# Fitting a minibinder to a glycine-rich helix

How do you grip a surface with almost no side chains? This site, on a putative xylanase/chitin deacetylase from Acidobacteriota, includes a helix rich in glycine and alanine, with aromatic rings and positively charged groups nearby. A binder has to suit all three kinds of chemistry at once.

Target sequence: MNALFDVGVGAAAVGLLAGGYAYAANWPTSQIFGRTLIAGPDSTDGTHTVALTYDDGPSPRNTSALLDLLAEHRAHATFFLIGEHVRKHPELARRVVAGGHAIGNHTTMHPNLRKKSDARVREELTACQKTIEDTLGVSPVLFRPPYGARRPGVLRIARSLGLTPVMWNVTAHDWGTIGATAIQARVDKGLHANAKRCVASNVLLHDASHLDGAEPASRADTLIVTRTLLERDGLRFVTPLAWLEQSNRAL

Starting minibinder, 63 residues: MKELYDLVKRLAKKYEVDPELLIGMLLFFYFMKILDKALDGGDGSIDDFIEDFEEFIDYFFSN

Modelled complex:
Amino acid sequence: MNALFDVGVGAAAVGLLAGGYAYAANWPTSQIFGRTLIAGPDSTDGTHTVALTYDDGPSPRNTSALLDLLAEHRAHATFFLIGEHVRKHPELARRVVAGGHAIGNHTTMHPNLRKKSDARVREELTACQKTIEDTLGVSPVLFRPPYGARRPGVLRIARSLGLTPVMWNVTAHDWGTIGATAIQARVDKGLHANAKRCVASNVLLHDASHLDGAEPASRADTLIVTRTLLERDGLRFVTPLAWLEQSNRAL
Amino acid sequence: MKELYDLVKRLAKKYEVDPELLIGMLLFFYFMKILDKALDGGDGSIDDFIEDFEEFIDYFFSN
């Protein structure tokens, strides 16, 4: 083996290790660090089953408009709420529950839980759970880690609190600056791929930003994409609660 | 194969990394998708592998 080949093998070996950790910790559908709920099987009646899920809410302007849009179409979605945002906007959070939407725990302050101690992870989840229970009168059974970032301890702690970790299999990138047309194209591609595999779609969207008061992001593009999906023939909308029994059996 | 080679070259330029590092990550990503499917987890699909790998690399270098 010449020295150039040996250097290339060394870089490839580092790539293997870095890729392994990144896949296990960050790839939305990875089960390497533990089981997460992604989606169930697709319907057999010719429609495609979709869960619309929204992280980081509530946000006064964005969440209000989204709730109006969902009500207009008699559709139900899932909201992974940040505890601090529920505390700041309790009446808007109550509208989410009153609209019949599913609720999930999205931690109190939206930290990267992968980088936090087990004690801090437990504190973030229990405080958020208490805020939601006290404010909304419901006890979430769904949890989504901020940034999708996880380690085995995070998943274990969530389950010990009666929370099922929920990830996604369609990434919209609606937090970026790519515009509604590009976001829609990403979502449509994900829906098509999942339909081909006979798997339902769990779509990650955002109705808020975890960055309070700095530079609030407009979610107008998220609403445009949501409306397009709600108006589309051949889609059936559910919440991840519909898949929870399947996830529990796999445990 | 040509599409995968072009992707590795483009990503290596974009993120200013050794193409051999990306080849290691590509091999692992492929192995992990297969392993994850065998554990009855993840999406398990290889149908969109090129696009999935590009998103994986973008995710890794953006986080």

All structures and outcomes here are computed rather than measured, with each effect judged by comparing predicted interfaces. Every design changes the template, meaning the best binder so far, and replaces it only by outranking it.

## The helical face and its edges

What happens when F29Y adds a hydroxyl in binder helix 2?

Result: The change is predicted to diminish binding. The original phenylalanine rests against target Y23 and W27, where a polar tip may be hard to accommodate. The variant has no reliable pose to confirm this.

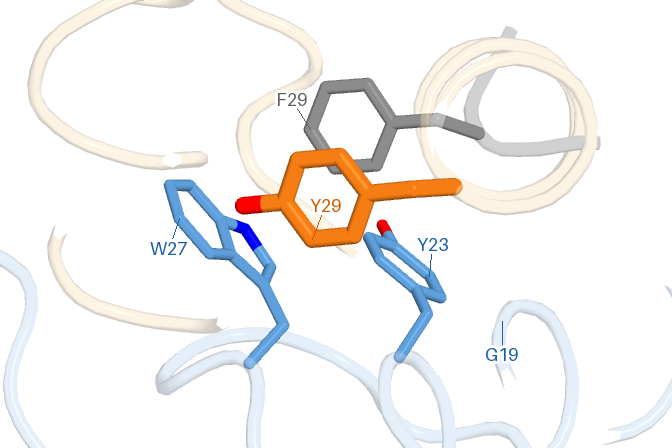
F29Y near target G19, Y23 and W27, with the old side chain gray, the new one orange and target residues blue. Here and below, any dashes link polar atoms that lie close in one sampled model; only those that persist from model to model count as bonds in the text.

How does the smaller, polar side chain of L27S fare in the same helix?

Result: Predicted binding stays about level. The leucine only grazes target L16, so there may be little to lose, though the serine's placement is uncertain.

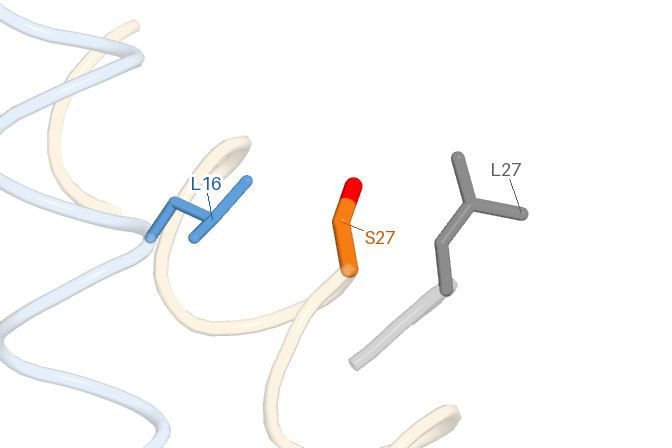
L27S beside target L16.

What comes of trading a helix 2 ring for a branched chain, F28L?

Result: Binding is predicted to hold steady. Leucine keeps the ring's contacts with target L16 and G20 but gives up G19. Elsewhere, binder D18 reaches target A11 while binder E55 leaves target W27. A sizeable hydrophobic group seems sufficient here.

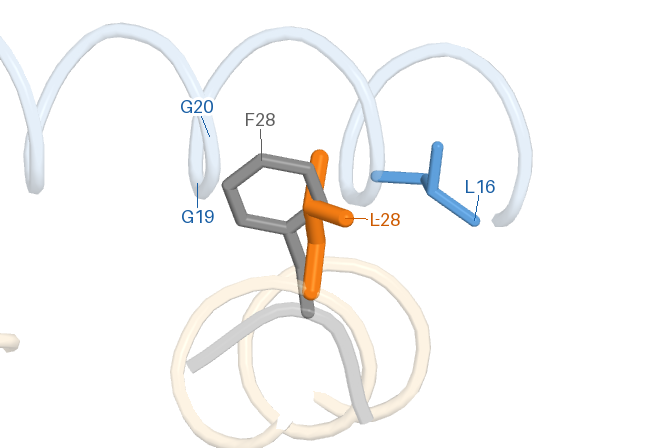
F28L with target L16, G19 and G20.

How is a hydroxyl received in helix 3, with F60Y?

Result: It makes little difference to predicted binding. The phenylalanine lies on target A18 and A22. Tyrosine's ring could do likewise, but the model cannot place this design confidently.

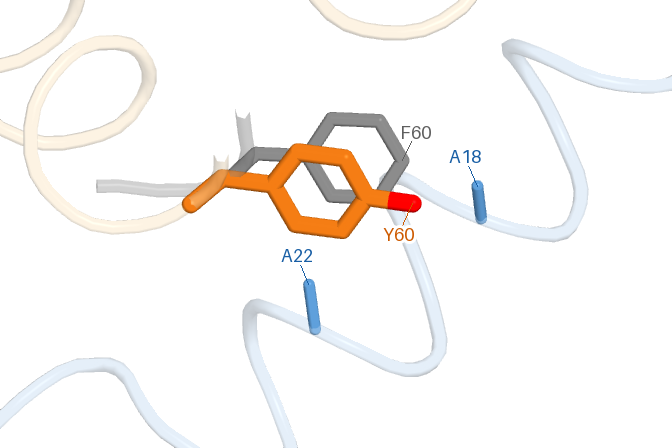
F60Y near target A18 and A22.

What does an extra methyl, S45T, do in a binder loop?

Result: Modelled binding is essentially unchanged. The serine has no consistent partner on the target, which fits the outcome, although the variant's pose is unresolved.

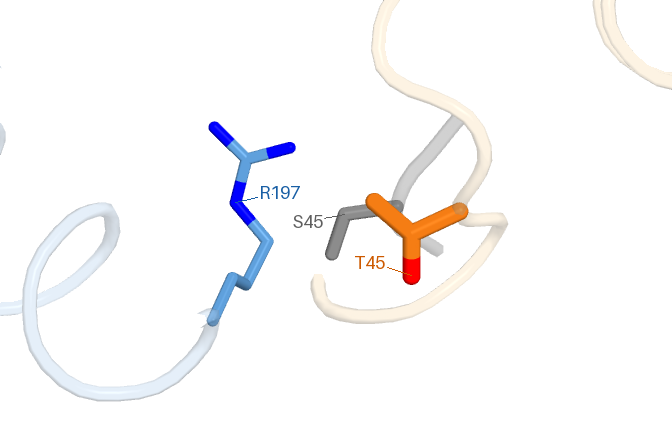
S45T shown with target R197.

What if K33R swaps one positive group for another in helix 2?

Result: The design is predicted to bind about as well. Lysine leans on target Y23, whereas arginine only brushes it, and binder E55 slips off target W27. Neither loss appears costly.

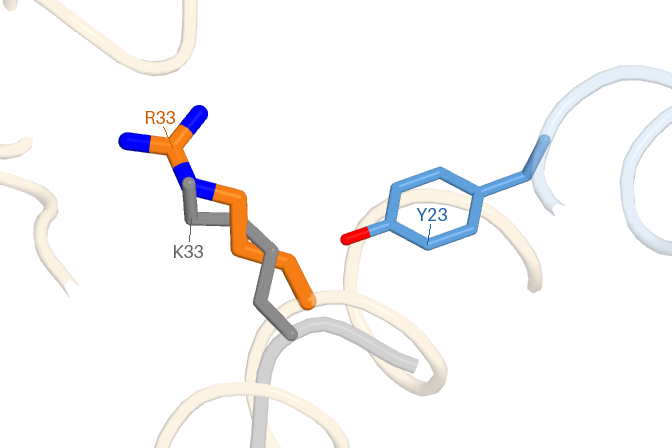
K33R beside target Y23.

How does D52I, from acid to hydrocarbon, play out in helix 3?

Result: Diminished binding is predicted. The aspartate sits against target W27, a seemingly natural partner for isoleucine. With no trustworthy pose for the variant, the contacts do not explain the loss.

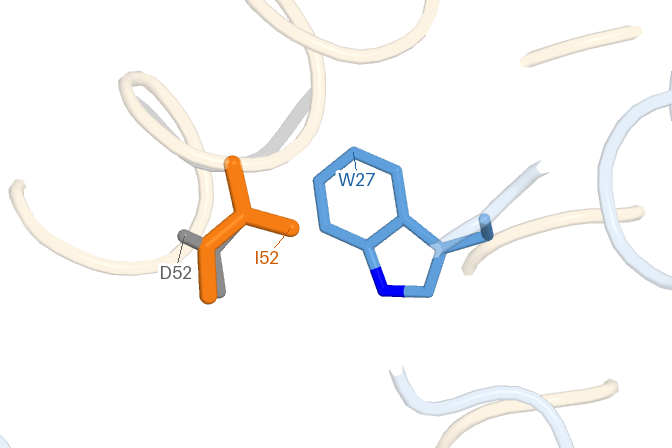
D52I near target W27, with the variant laid onto the template's pose.

What about two rings in place of helix 2 methionines, M25H+M32Y?

Result: The pair is predicted to diminish binding. Binder M25 covers target G15 and G19, while binder M32 meets target Y23 and I32. Rigid, more polar rings may follow this surface less well, but their placement is uncertain and neither change is tested alone.

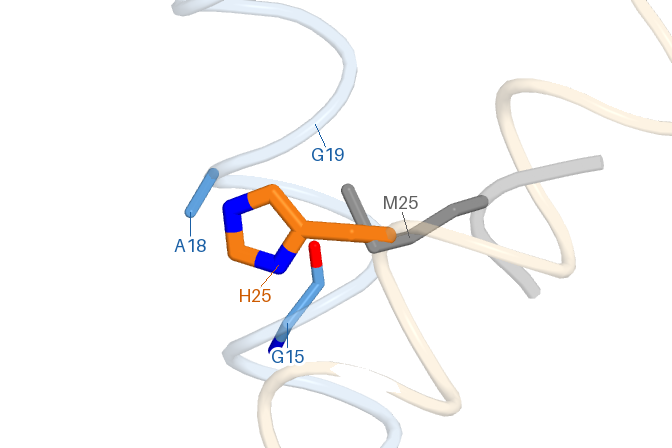
M25H with target G15, A18 and G19.

And shorter side chains at those positions, M25N+M32V?

Result: Predicted binding falls here too. Asparagine is polar and valine has little reach, so either might sacrifice methionine's packing, though no dependable pose emerges. Both pairs suggest that at least one position benefits from a long, flexible, nonpolar chain.

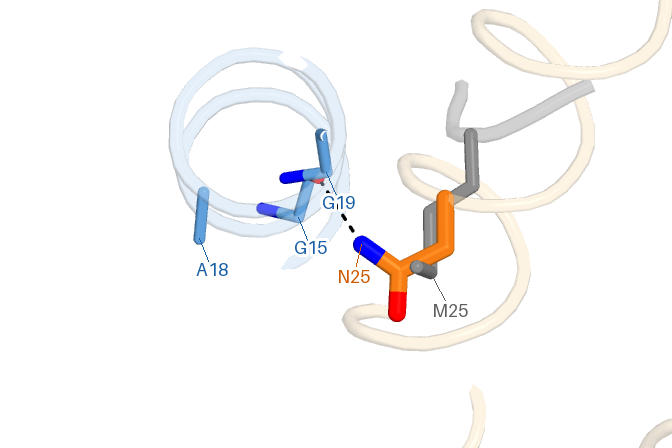
M25N with target G15, A18 and G19.

What follows from changing helices 2 and 3 together, with K33R+F60I?

Result: This combination is predicted to diminish binding. K33R alone is neutral, so suspicion falls on F60I or the pairing. A ring may cover target A18 and A22 better than a branched chain, consistent with the tolerated tyrosine, but the new pose is unclear.

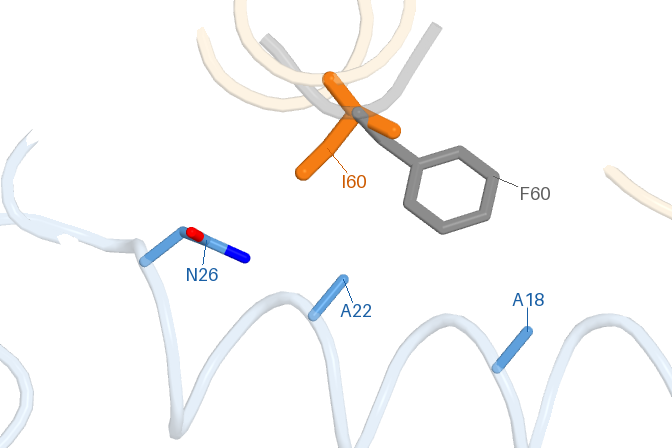
F60I near target A18, A22 and N26.

## The acidic rim

What is the effect of removing a charge from helix 2, D40N?

Result: The change is predicted to boost binding, and it enters the template. Aspartate skims target R35, while asparagine skims target R197. Such faint contacts leave the gain unexplained.

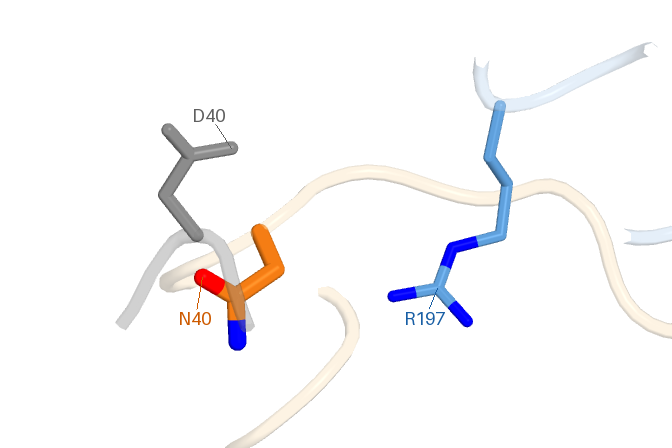
D40N near target R197, with the old binder laid onto the new pose.

What if E20D+D43E shortens an acid in helix 2 and lengthens one in the loop?

Result: A large boost in binding is predicted, and both changes carry forward. Binder position 20 goes from packing against target G8 to lightly touching G8, A11 and A12. Position 43 trades a salt bridge with target K196 for a glancing contact. These shifts do not account for the gain, and neither change can be credited alone.

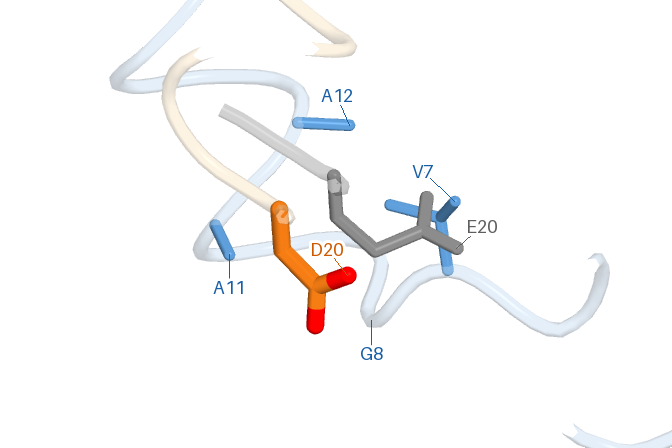
E20D among target V7, G8, A11 and A12.

## Around the target's aromatic residues

How does a small polar residue, F28T, do in helix 2?

Result: It is predicted to diminish binding. In the current template, the ring spans target G19, G20 and Y23. Threonine touches target L16 and G19 and hydrogen bonds to the L16 backbone, but leaves G20 and Y23. Binder D36 also loses its salt bridge to target R197, and binder F60 leaves target Y21. Although binder M32 gains target I32, the losses apparently weigh more.

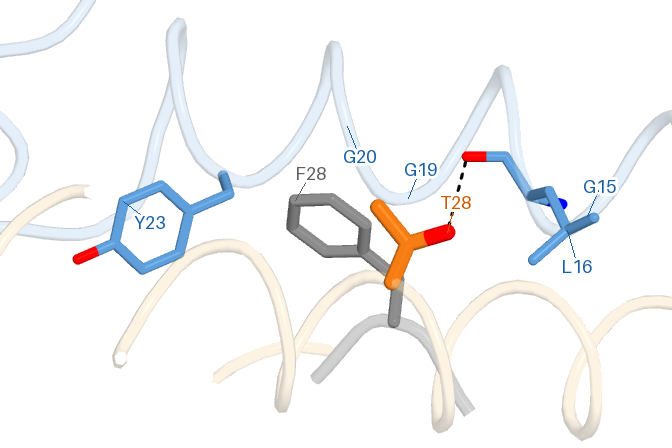
F28T with target G15, L16, G19, G20 and Y23.

What about a small polar residue in helix 3, Y59S?

Result: This design is predicted to boost binding and becomes the template. Tyrosine presses against target W27, P28 and W168 and hydrogen bonds to T171, whereas serine hardly reaches target N26. Losing contacts does not explain a gain, though perhaps the bulky ring hinders how the rest of the helix settles.

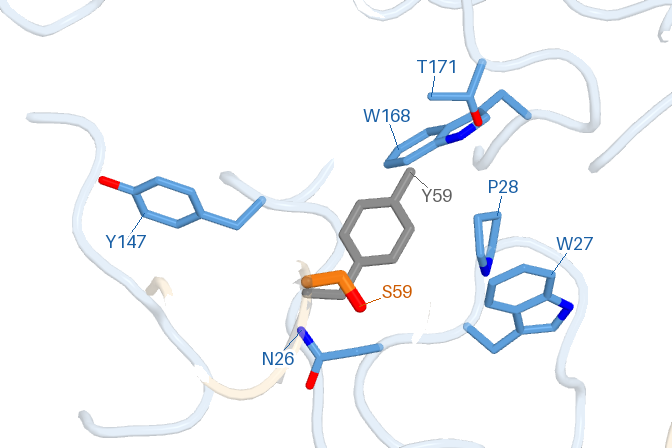
Y59S amid target N26, W27, P28, Y147, W168 and T171.

What happens when E55Y replaces a helix 3 acid with a ring?

Result: Binding is predicted to diminish. A hydrogen bond to target H173 gives way to packing against H173 and W175. Binder M32 and K33 gain target W27, and binder N40 gains target R197. However, binder F29 leaves target Y23, and salt bridges from binder D36 and E51 to target R197 and K189 break. The added packing seems a poor exchange for these polar links.

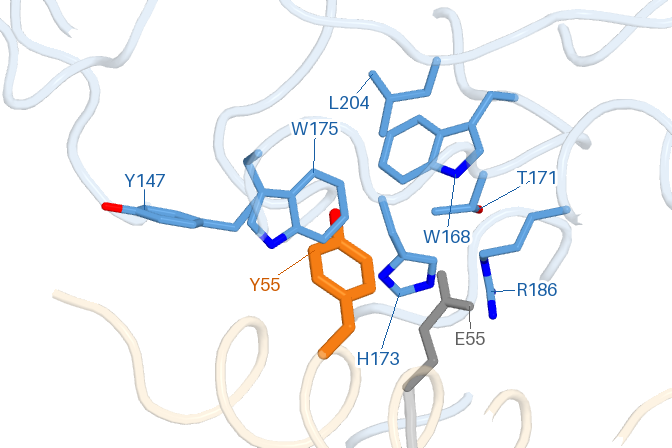
E55Y with target residues including H173, W175 and R186.

How does that change behave with a second helix 3 tyrosine, E55Y+F61Y?

Result: The pair is also predicted to diminish binding. Binder position 61, previously without a steady partner, gains a backbone hydrogen bond with target K115, and some new packing appears elsewhere. Yet binder Y55 again forfeits the hydrogen bond to target H173, and the same salt bridges and F29 contact vanish, which points to E55Y.

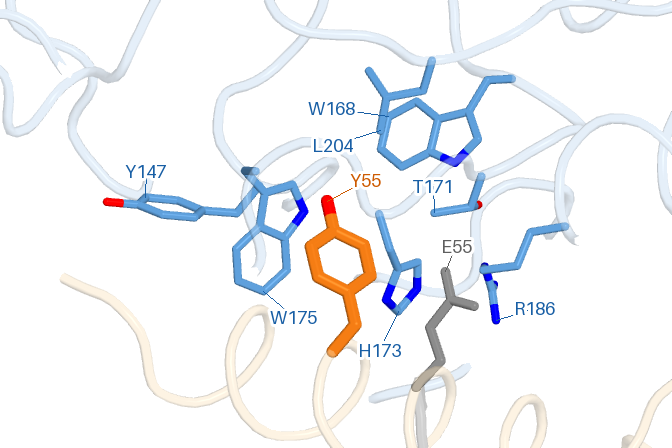
E55Y in the paired design, with target residues including H173, W175 and R186.

What does an amide, F28N, bring to helix 2?

Result: It is predicted to diminish binding sharply. Like threonine, asparagine hydrogen bonds to the backbone of target L16 and touches L16 and G19, abandoning G20 and Y23. Binder L21 gains target G15, but binder D36 and E55 lose their links to target R197 and H173. Given leucine's earlier tolerance, position 28 appears to need hydrophobic bulk more than a hydrogen bond.

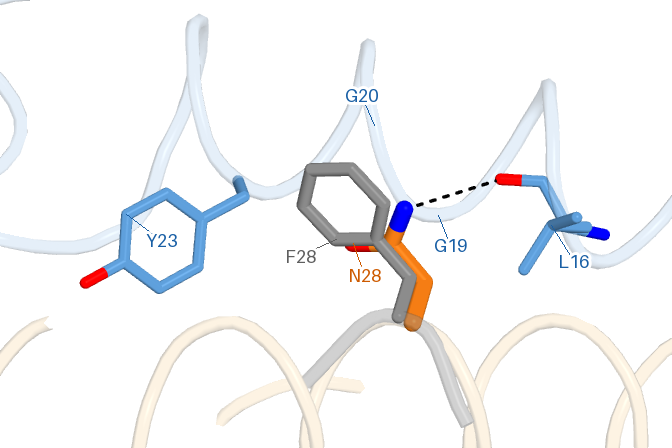
F28N with target L16, G19, G20 and Y23.

## The whole interface

The best design carries E20D+D40N+D43E+Y59S and is predicted to bind far better than the starting minibinder.

Its sequence: MKELYDLVKRLAKKYEVDPDLLIGMLLFFYFMKILDKALNGGEGSIDDFIEDFEEFIDSFFSN

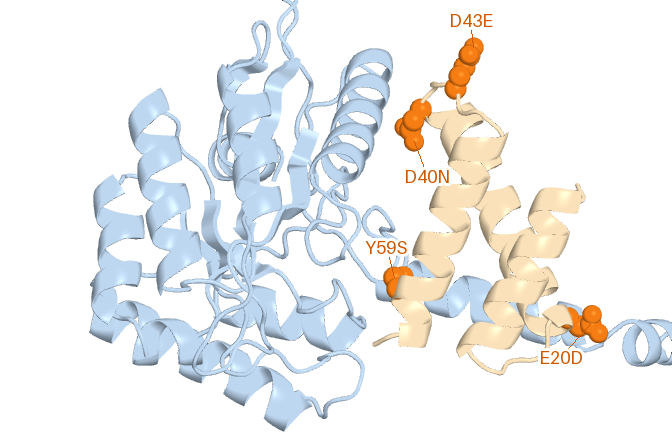
The final complex, with the target pale blue, the binder pale orange and side chains that differ from the start as orange spheres.

The predictions favor large nonpolar side chains laid over the target's glycine-rich helix and neighboring Y23 and W27. Binder M25, F28, F29, M32, F56 and F60 supply them. Leucine is tolerated at 28 and tyrosine at 60, while position 59 does better with serine than with tyrosine.

Around that core, the favored binder offers acids: D36 pairs with target R197, D48 with target K189, and E51 with target R186 and K189. Binder E55 hydrogen bonds to target H173, and binder D52 rests on target W27. At the binder's rim, the predictions prefer N40, and D20 together with E43.

They disfavor small polar residues at binder position 28, tyrosine at 29 or 55, isoleucine at 52 and probably 60, and replacing both core methionines with rings or shorter chains.